Student: The target is a DUF7124 domain-containing protein from Halobacteria: MTSETMTLAFELAALQRTREPQAVVVDARRWAQHVGLLSADPDAADVFSAEHLVRRDFQVRSTFLSLRRLSSRFQTERHVLVGDASEQPESLPQDGWEYLGLEDAATAAGWDLEDPETTSRTRWSRWSDRVSRTRK

The starting antibody Fv, numbered sequentially along its heavy (HC) and light (LC) chains, is: VH: EVQLVESGGGLVQPGGSLRLSCAASGFTFSEYFMNWVRQAPGKGLEWVGQIMNIFGTSTTHYAESVKGRFTISRDDSKNSLYLQMNSLKTEDTAVYYCAREKRGSPKGIDYWGQGTTVTVSS VL: DIVMTQTPLSLSVTPGQPASISCKSSQSLLLEPRFTFLNWVLQKPGQSPQRLIYEVSKRDSGVPDRFSGSGSGTDFTLKISRVEAEDVGVYYCMQHYDLYTFGQGTKLEIK

All structures and binding effects here are computed predictions, not measurements.

HC Thr57 in CDR-H2 rests against target Arg78. Would Thr57→Asp make binding stronger?

Tutor: No, predicted binding gets far weaker, and no reliable pose emerges. A salt bridge looks tempting, but target Glu4 is also nearby, so this spot may prefer an uncharged residue.

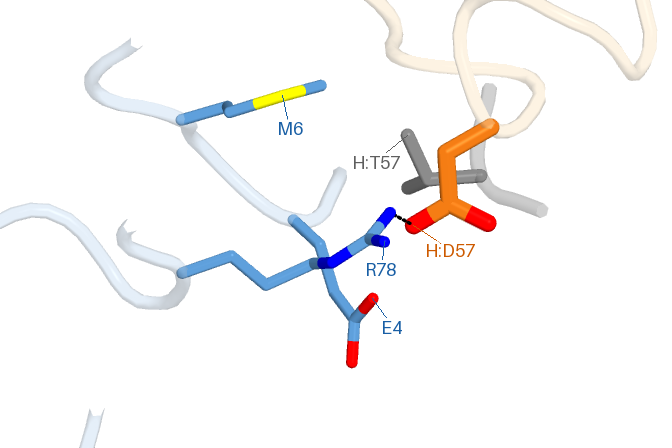
HC Thr57→Asp, with the old side chain gray, the new one orange, and target Glu4, Met6 and Arg78 blue. These views use one predicted model apiece and draw its polar contacts as dashes; some don't hold up in repeat predictions, and the text doesn't count them.

Student: HC Gly104 in CDR-H3 shares a backbone hydrogen bond with target Ala109. Does Gly104→Leu do anything to binding?

Tutor: Yes, it sharply weakens predicted binding and leaves the pose uncertain. Such a close backbone approach probably needs glycine's small size or flexibility.

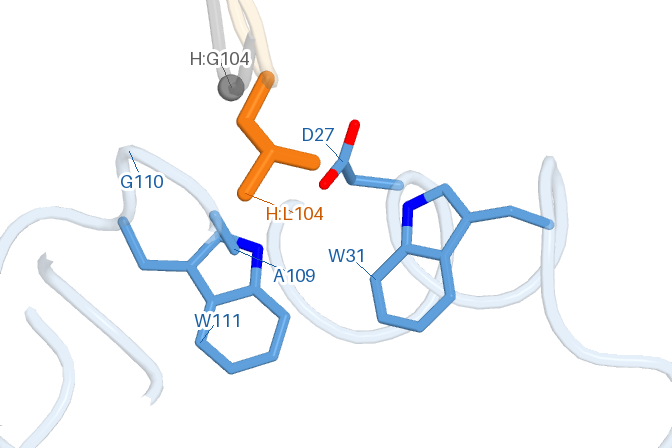
HC Gly104→Leu, overlaid on the parent's pose, with target Asp27, Trp31 and Ala109.

Student: HC Ile54 in CDR-H2 touches target Trp31 and Ala109. How would you rate Ile54→Tyr?

Tutor: Very harmful, by prediction, with no dependable pose. The ring may be too bulky for the space between these two helical residues.

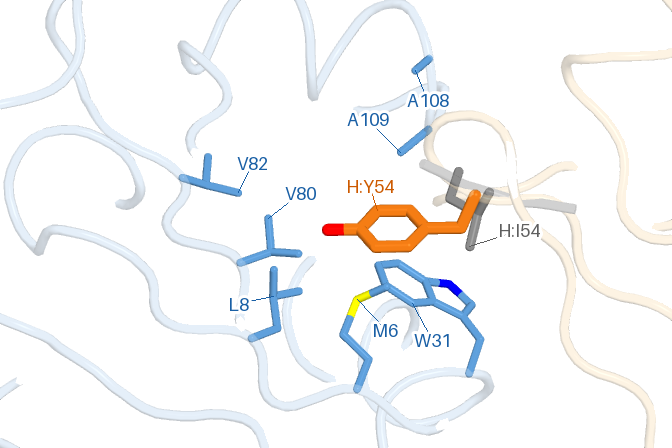
HC Ile54→Tyr with target Leu8, Trp31 and Ala109.

Student: HC Glu31 in CDR-H1 has no lasting target contact. Would Glu31→Asp strengthen binding?

Tutor: No, it is expected to stay about the same. The shorter acid finds no steady partner either, and the parent stays.

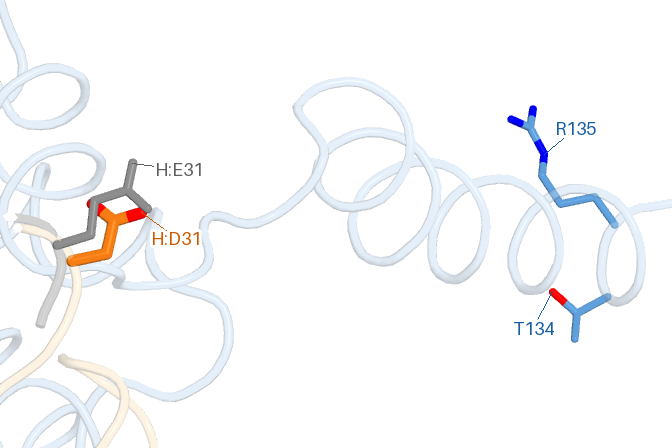
HC Glu31→Asp with target Thr134 and Arg135.

Student: HC Ser58 in CDR-H2 hydrogen-bonds to target Glu4, backbone to backbone. Does Ser58→Arg matter at all?

Tutor: Yes, modelled binding becomes much weaker, and the binder cannot be placed with confidence. Arginine's length or charge may keep the backbones from meeting.

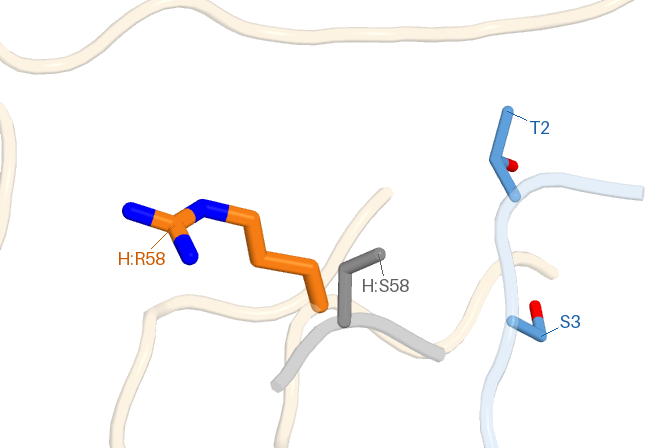
HC Ser58→Arg, overlaid on the parent's pose, with target Thr2 and Ser3.

Student: Back at HC Ile54, against target Trp31 and Ala109, how does Ile54→Trp rate?

Tutor: Strongly harmful in the prediction, again without a trustworthy pose. Both large aromatics fail here, suggesting that fit matters more than added nonpolar surface.

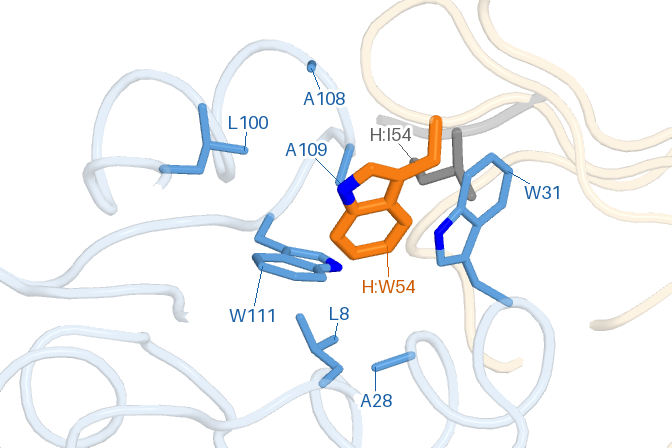
HC Ile54→Trp with target Trp31, Ala109 and Trp111.

Student: HC Phe55 in CDR-H2 nestles among target Met6, Trp31, Leu100, Ala105, Ala108, Ala109 and Trp111, and its backbone hydrogen-bonds to Arg78. Would Phe55→Trp tighten binding?

Tutor: No, computed binding is far weaker, with no settled pose. This hydrophobic pocket seems to fit a phenyl ring but not the larger indole. The starting design remains the parent.

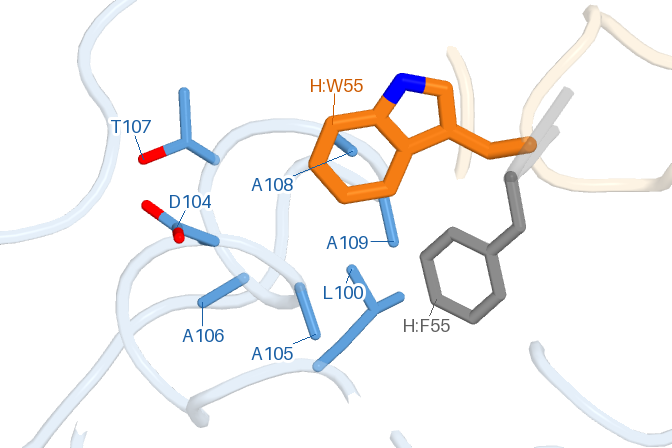
HC Phe55→Trp, overlaid on the parent's pose, with target Leu100, Ala105, Ala108 and Ala109.

Student: HC Arg103 in CDR-H3 hydrogen-bonds to the backbone of target Ala108. Does Arg103→Lys change anything?

Tutor: Yes, it strengthens predicted binding, and this variant becomes the parent. Lysine keeps both the positive charge and that hydrogen bond, so the contacts don't explain the gain.

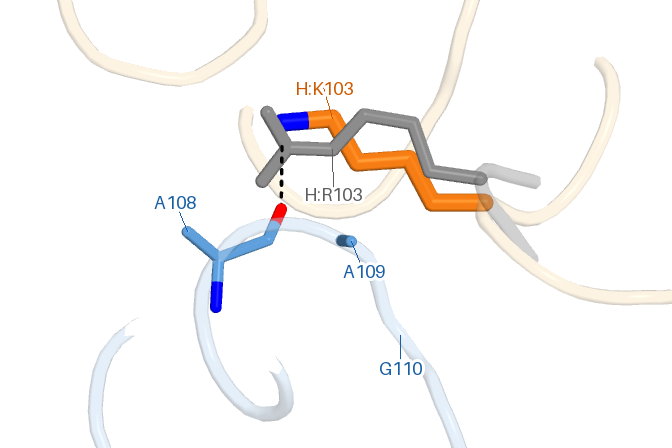
HC Arg103→Lys with target Ala108, Ala109 and Gly110.

Student: With HC Lys103 now bonding to target Ala108, how would you rate Lys103→Pro?

Tutor: Harmful, the prediction says, so lysine stays. Proline only grazes target Ala109 and Gly110. It cannot donate a hydrogen bond and it restricts the backbone, and either could account for the loss.

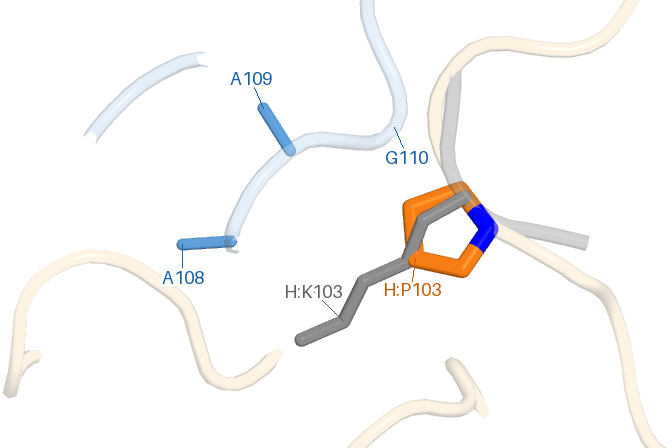
HC Lys103→Pro with target Ala108, Ala109 and Gly110.

Student: In this parent, the backbone of HC Ser58 hydrogen-bonds to target Ser3. Would Ser58→Ala give stronger binding?

Tutor: No, modelled binding is about level, and serine is kept. Alanine makes the same backbone bond. Together with the arginine step, this suggests that smallness matters more than the hydroxyl.

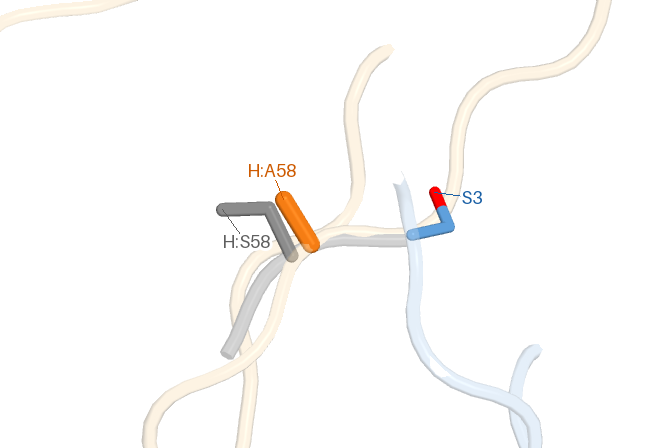
HC Ser58→Ala with target Ser3.

Student: HC Pro106 in CDR-H3 has no consistent contact with the target. Does Pro106→Leu have any effect?

Tutor: Yes, predicted binding gets much stronger, and the mutation joins the parent. Leucine lies against target Ala23, Val26 and Asp27, along one face of a helix. It probably buries surface that proline left uncovered, and removing proline may also relax the loop.

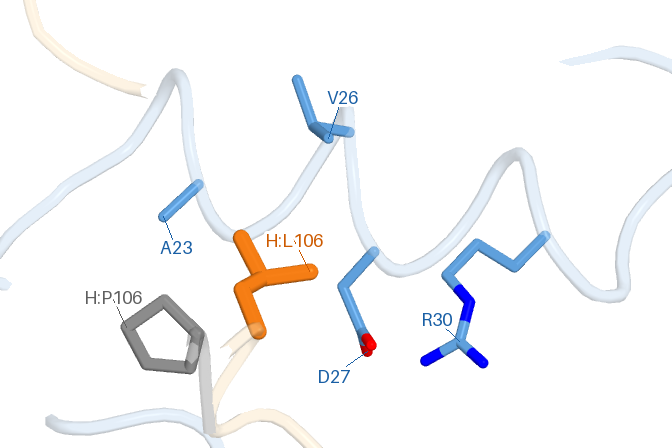
HC Pro106→Leu with target Ala23, Val26, Asp27 and Arg30.

Student: HC Thr59 in CDR-H2 now just brushes target Ser3, Glu4 and Trp31. What is your rating of Thr59→Phe?

Tutor: Neutral, as computed, so it isn't carried forward. The ring settles against target Glu4, Met6 and Trp31. HC Lys103 recovers its bond to target Ala108, which had lapsed in the parent, but HC Phe55 loses touch with target Ala109. The gains and loss may cancel.

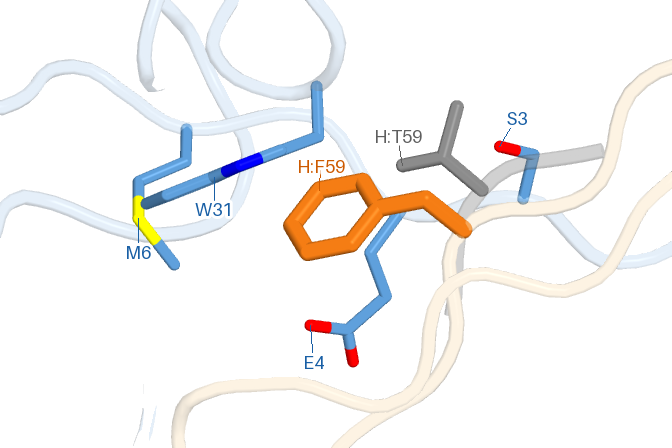
HC Thr59→Phe with target Ser3, Glu4, Met6 and Trp31.

Student: LC Pro33 in CDR-L1 leans on target Leu53. If the binder carried Pro33→Gly, would it bind more strongly?

Tutor: Yes, it is predicted to, and this becomes the parent. Glycine has no steady contact itself, but LC Glu32 gains a salt bridge with target Arg55, and HC Thr57 meets target Arg78 again. A more flexible loop may let the neighbouring glutamate reach its partner.

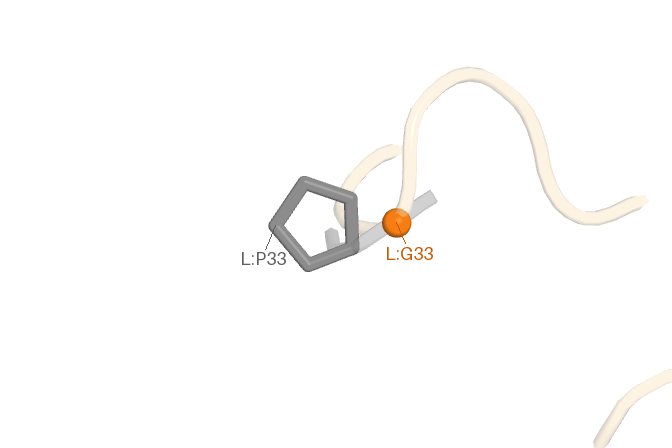
LC Pro33→Gly, with the previous binder overlaid on the new pose and no target residue near enough to draw.

Student: HC Glu101 in CDR-H3 forms a salt bridge with target Arg30. Does Glu101→Asp affect binding?

Tutor: Not really, it is predicted to be neutral, and glutamate stays. The shorter acid loses the bridge, which suggests that this pairing adds little, perhaps because water serves both charges nearly as well.

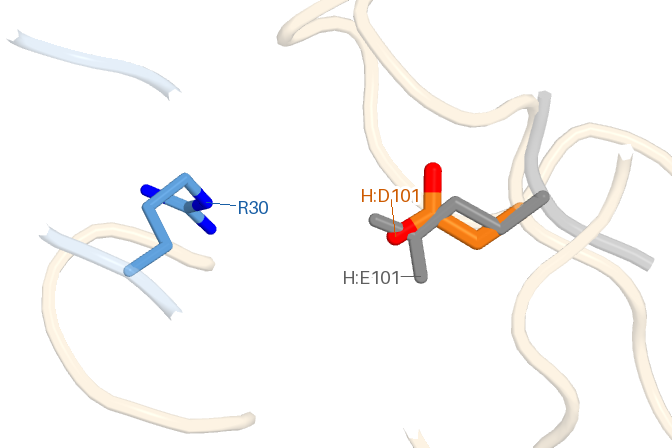
HC Glu101→Asp with target Arg30.

Student: HC Phe33 in CDR-H1 sits against target Trp31. How would you rate Phe33→Asn?

Tutor: Neutral in the model, so the parent stands. Asparagine holds no steady contact, and three other pairings go: HC Ile54 with target Ala109, HC Thr57 with target Arg78, and HC Glu101 with target Arg30. However, LC Phe37 and the backbone of LC His96 now engage that same Arg30, which may compensate.

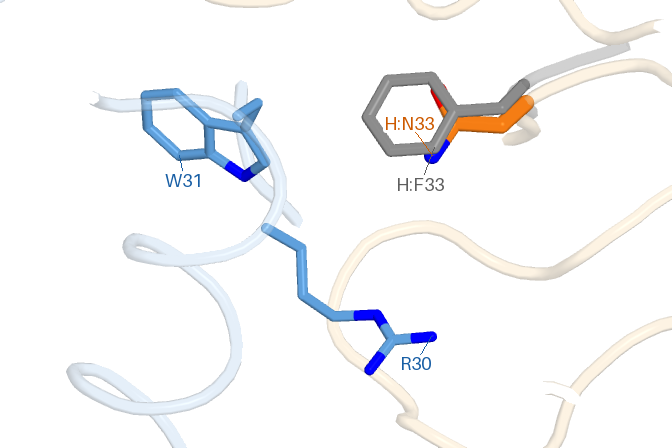
HC Phe33→Asn with target Arg30 and Trp31.

Student: HC Thr57 now touches target Glu4 and Arg78 and hydrogen-bonds to the former. Would Thr57→Arg strengthen binding?

Tutor: No, it is expected to weaken it greatly. Arginine forms salt bridges with target Glu4 and Glu98 but brings its positive charge close to Arg78. The pose shifts, and despite new contacts elsewhere, HC Ile54 leaves target Trp31 and Ala109 while HC Phe55 leaves target Ala105. The bridges apparently cannot repay the repulsion and lost packing. As aspartate also fails, this site of mixed charge seems to suit a small neutral residue.

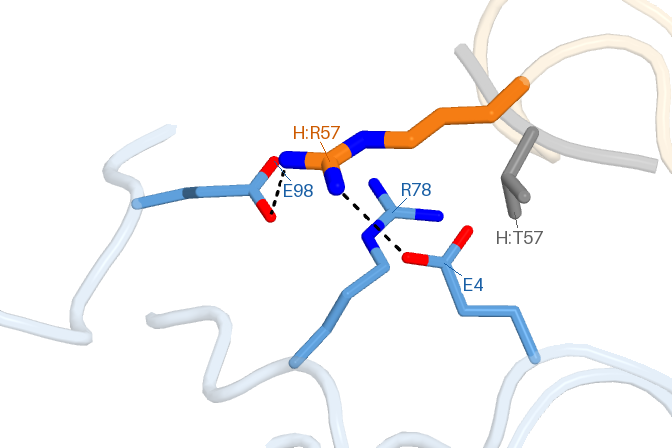
HC Thr57→Arg with target Glu4, Arg78 and Glu98.

Student: Which design ranks best overall?

Tutor: The one carrying HC Arg103→Lys, HC Pro106→Leu and LC Pro33→Gly. Its interface is modelled with confidence, and its predicted binding is far better than the starting design's. Its sequence is: VH: EVQLVESGGGLVQPGGSLRLSCAASGFTFSEYFMNWVRQAPGKGLEWVGQIMNIFGTSTTHYAESVKGRFTISRDDSKNSLYLQMNSLKTEDTAVYYCAREKKGSLKGIDYWGQGTTVTVSS VL: DIVMTQTPLSLSVTPGQPASISCKSSQSLLLEGRFTFLNWVLQKPGQSPQRLIYEVSKRDSGVPDRFSGSGSGTDFTLKISRVEAEDVGVYYCMQHYDLYTFGQGTKLEIK

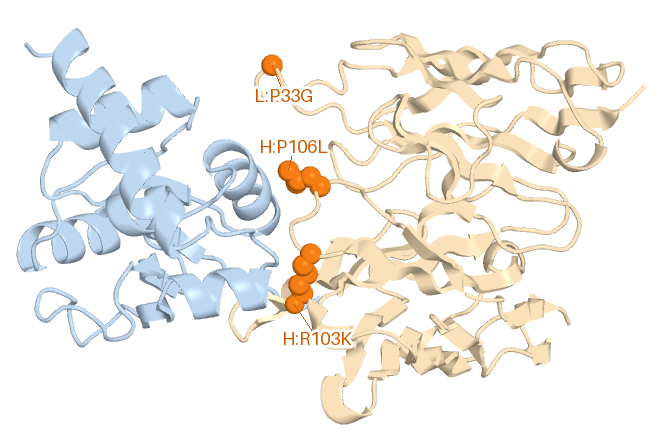
The whole final complex, with the target pale blue, the binder pale orange and the side chains that differ from the start as orange spheres.

Student: So what does this target want from a binder?

Tutor: The predictions favor a closely fitted hydrophobic core, with HC Phe55 in the pocket lined by target Met6, Trp31, Leu100 and Trp111, and HC Ile54 beside it. In CDR-H3 they favor leucine at HC 106 against the helix bearing target Ala23 and Val26, glycine at HC 104 where the backbones meet, and lysine over arginine or proline at HC 103. Small, uncharged residues suit HC 57 and 58. Glycine is preferred to proline at LC 33, possibly because it helps LC Glu32 pair with target Arg55.

HC 31, 33, 59 and 101 each tolerate the one mutation tried, so a contact gained or lost need not change predicted binding. The things to avoid are larger aromatics at HC 54 and 55, either charge at HC 57, and bulky residues at HC 58 and 104.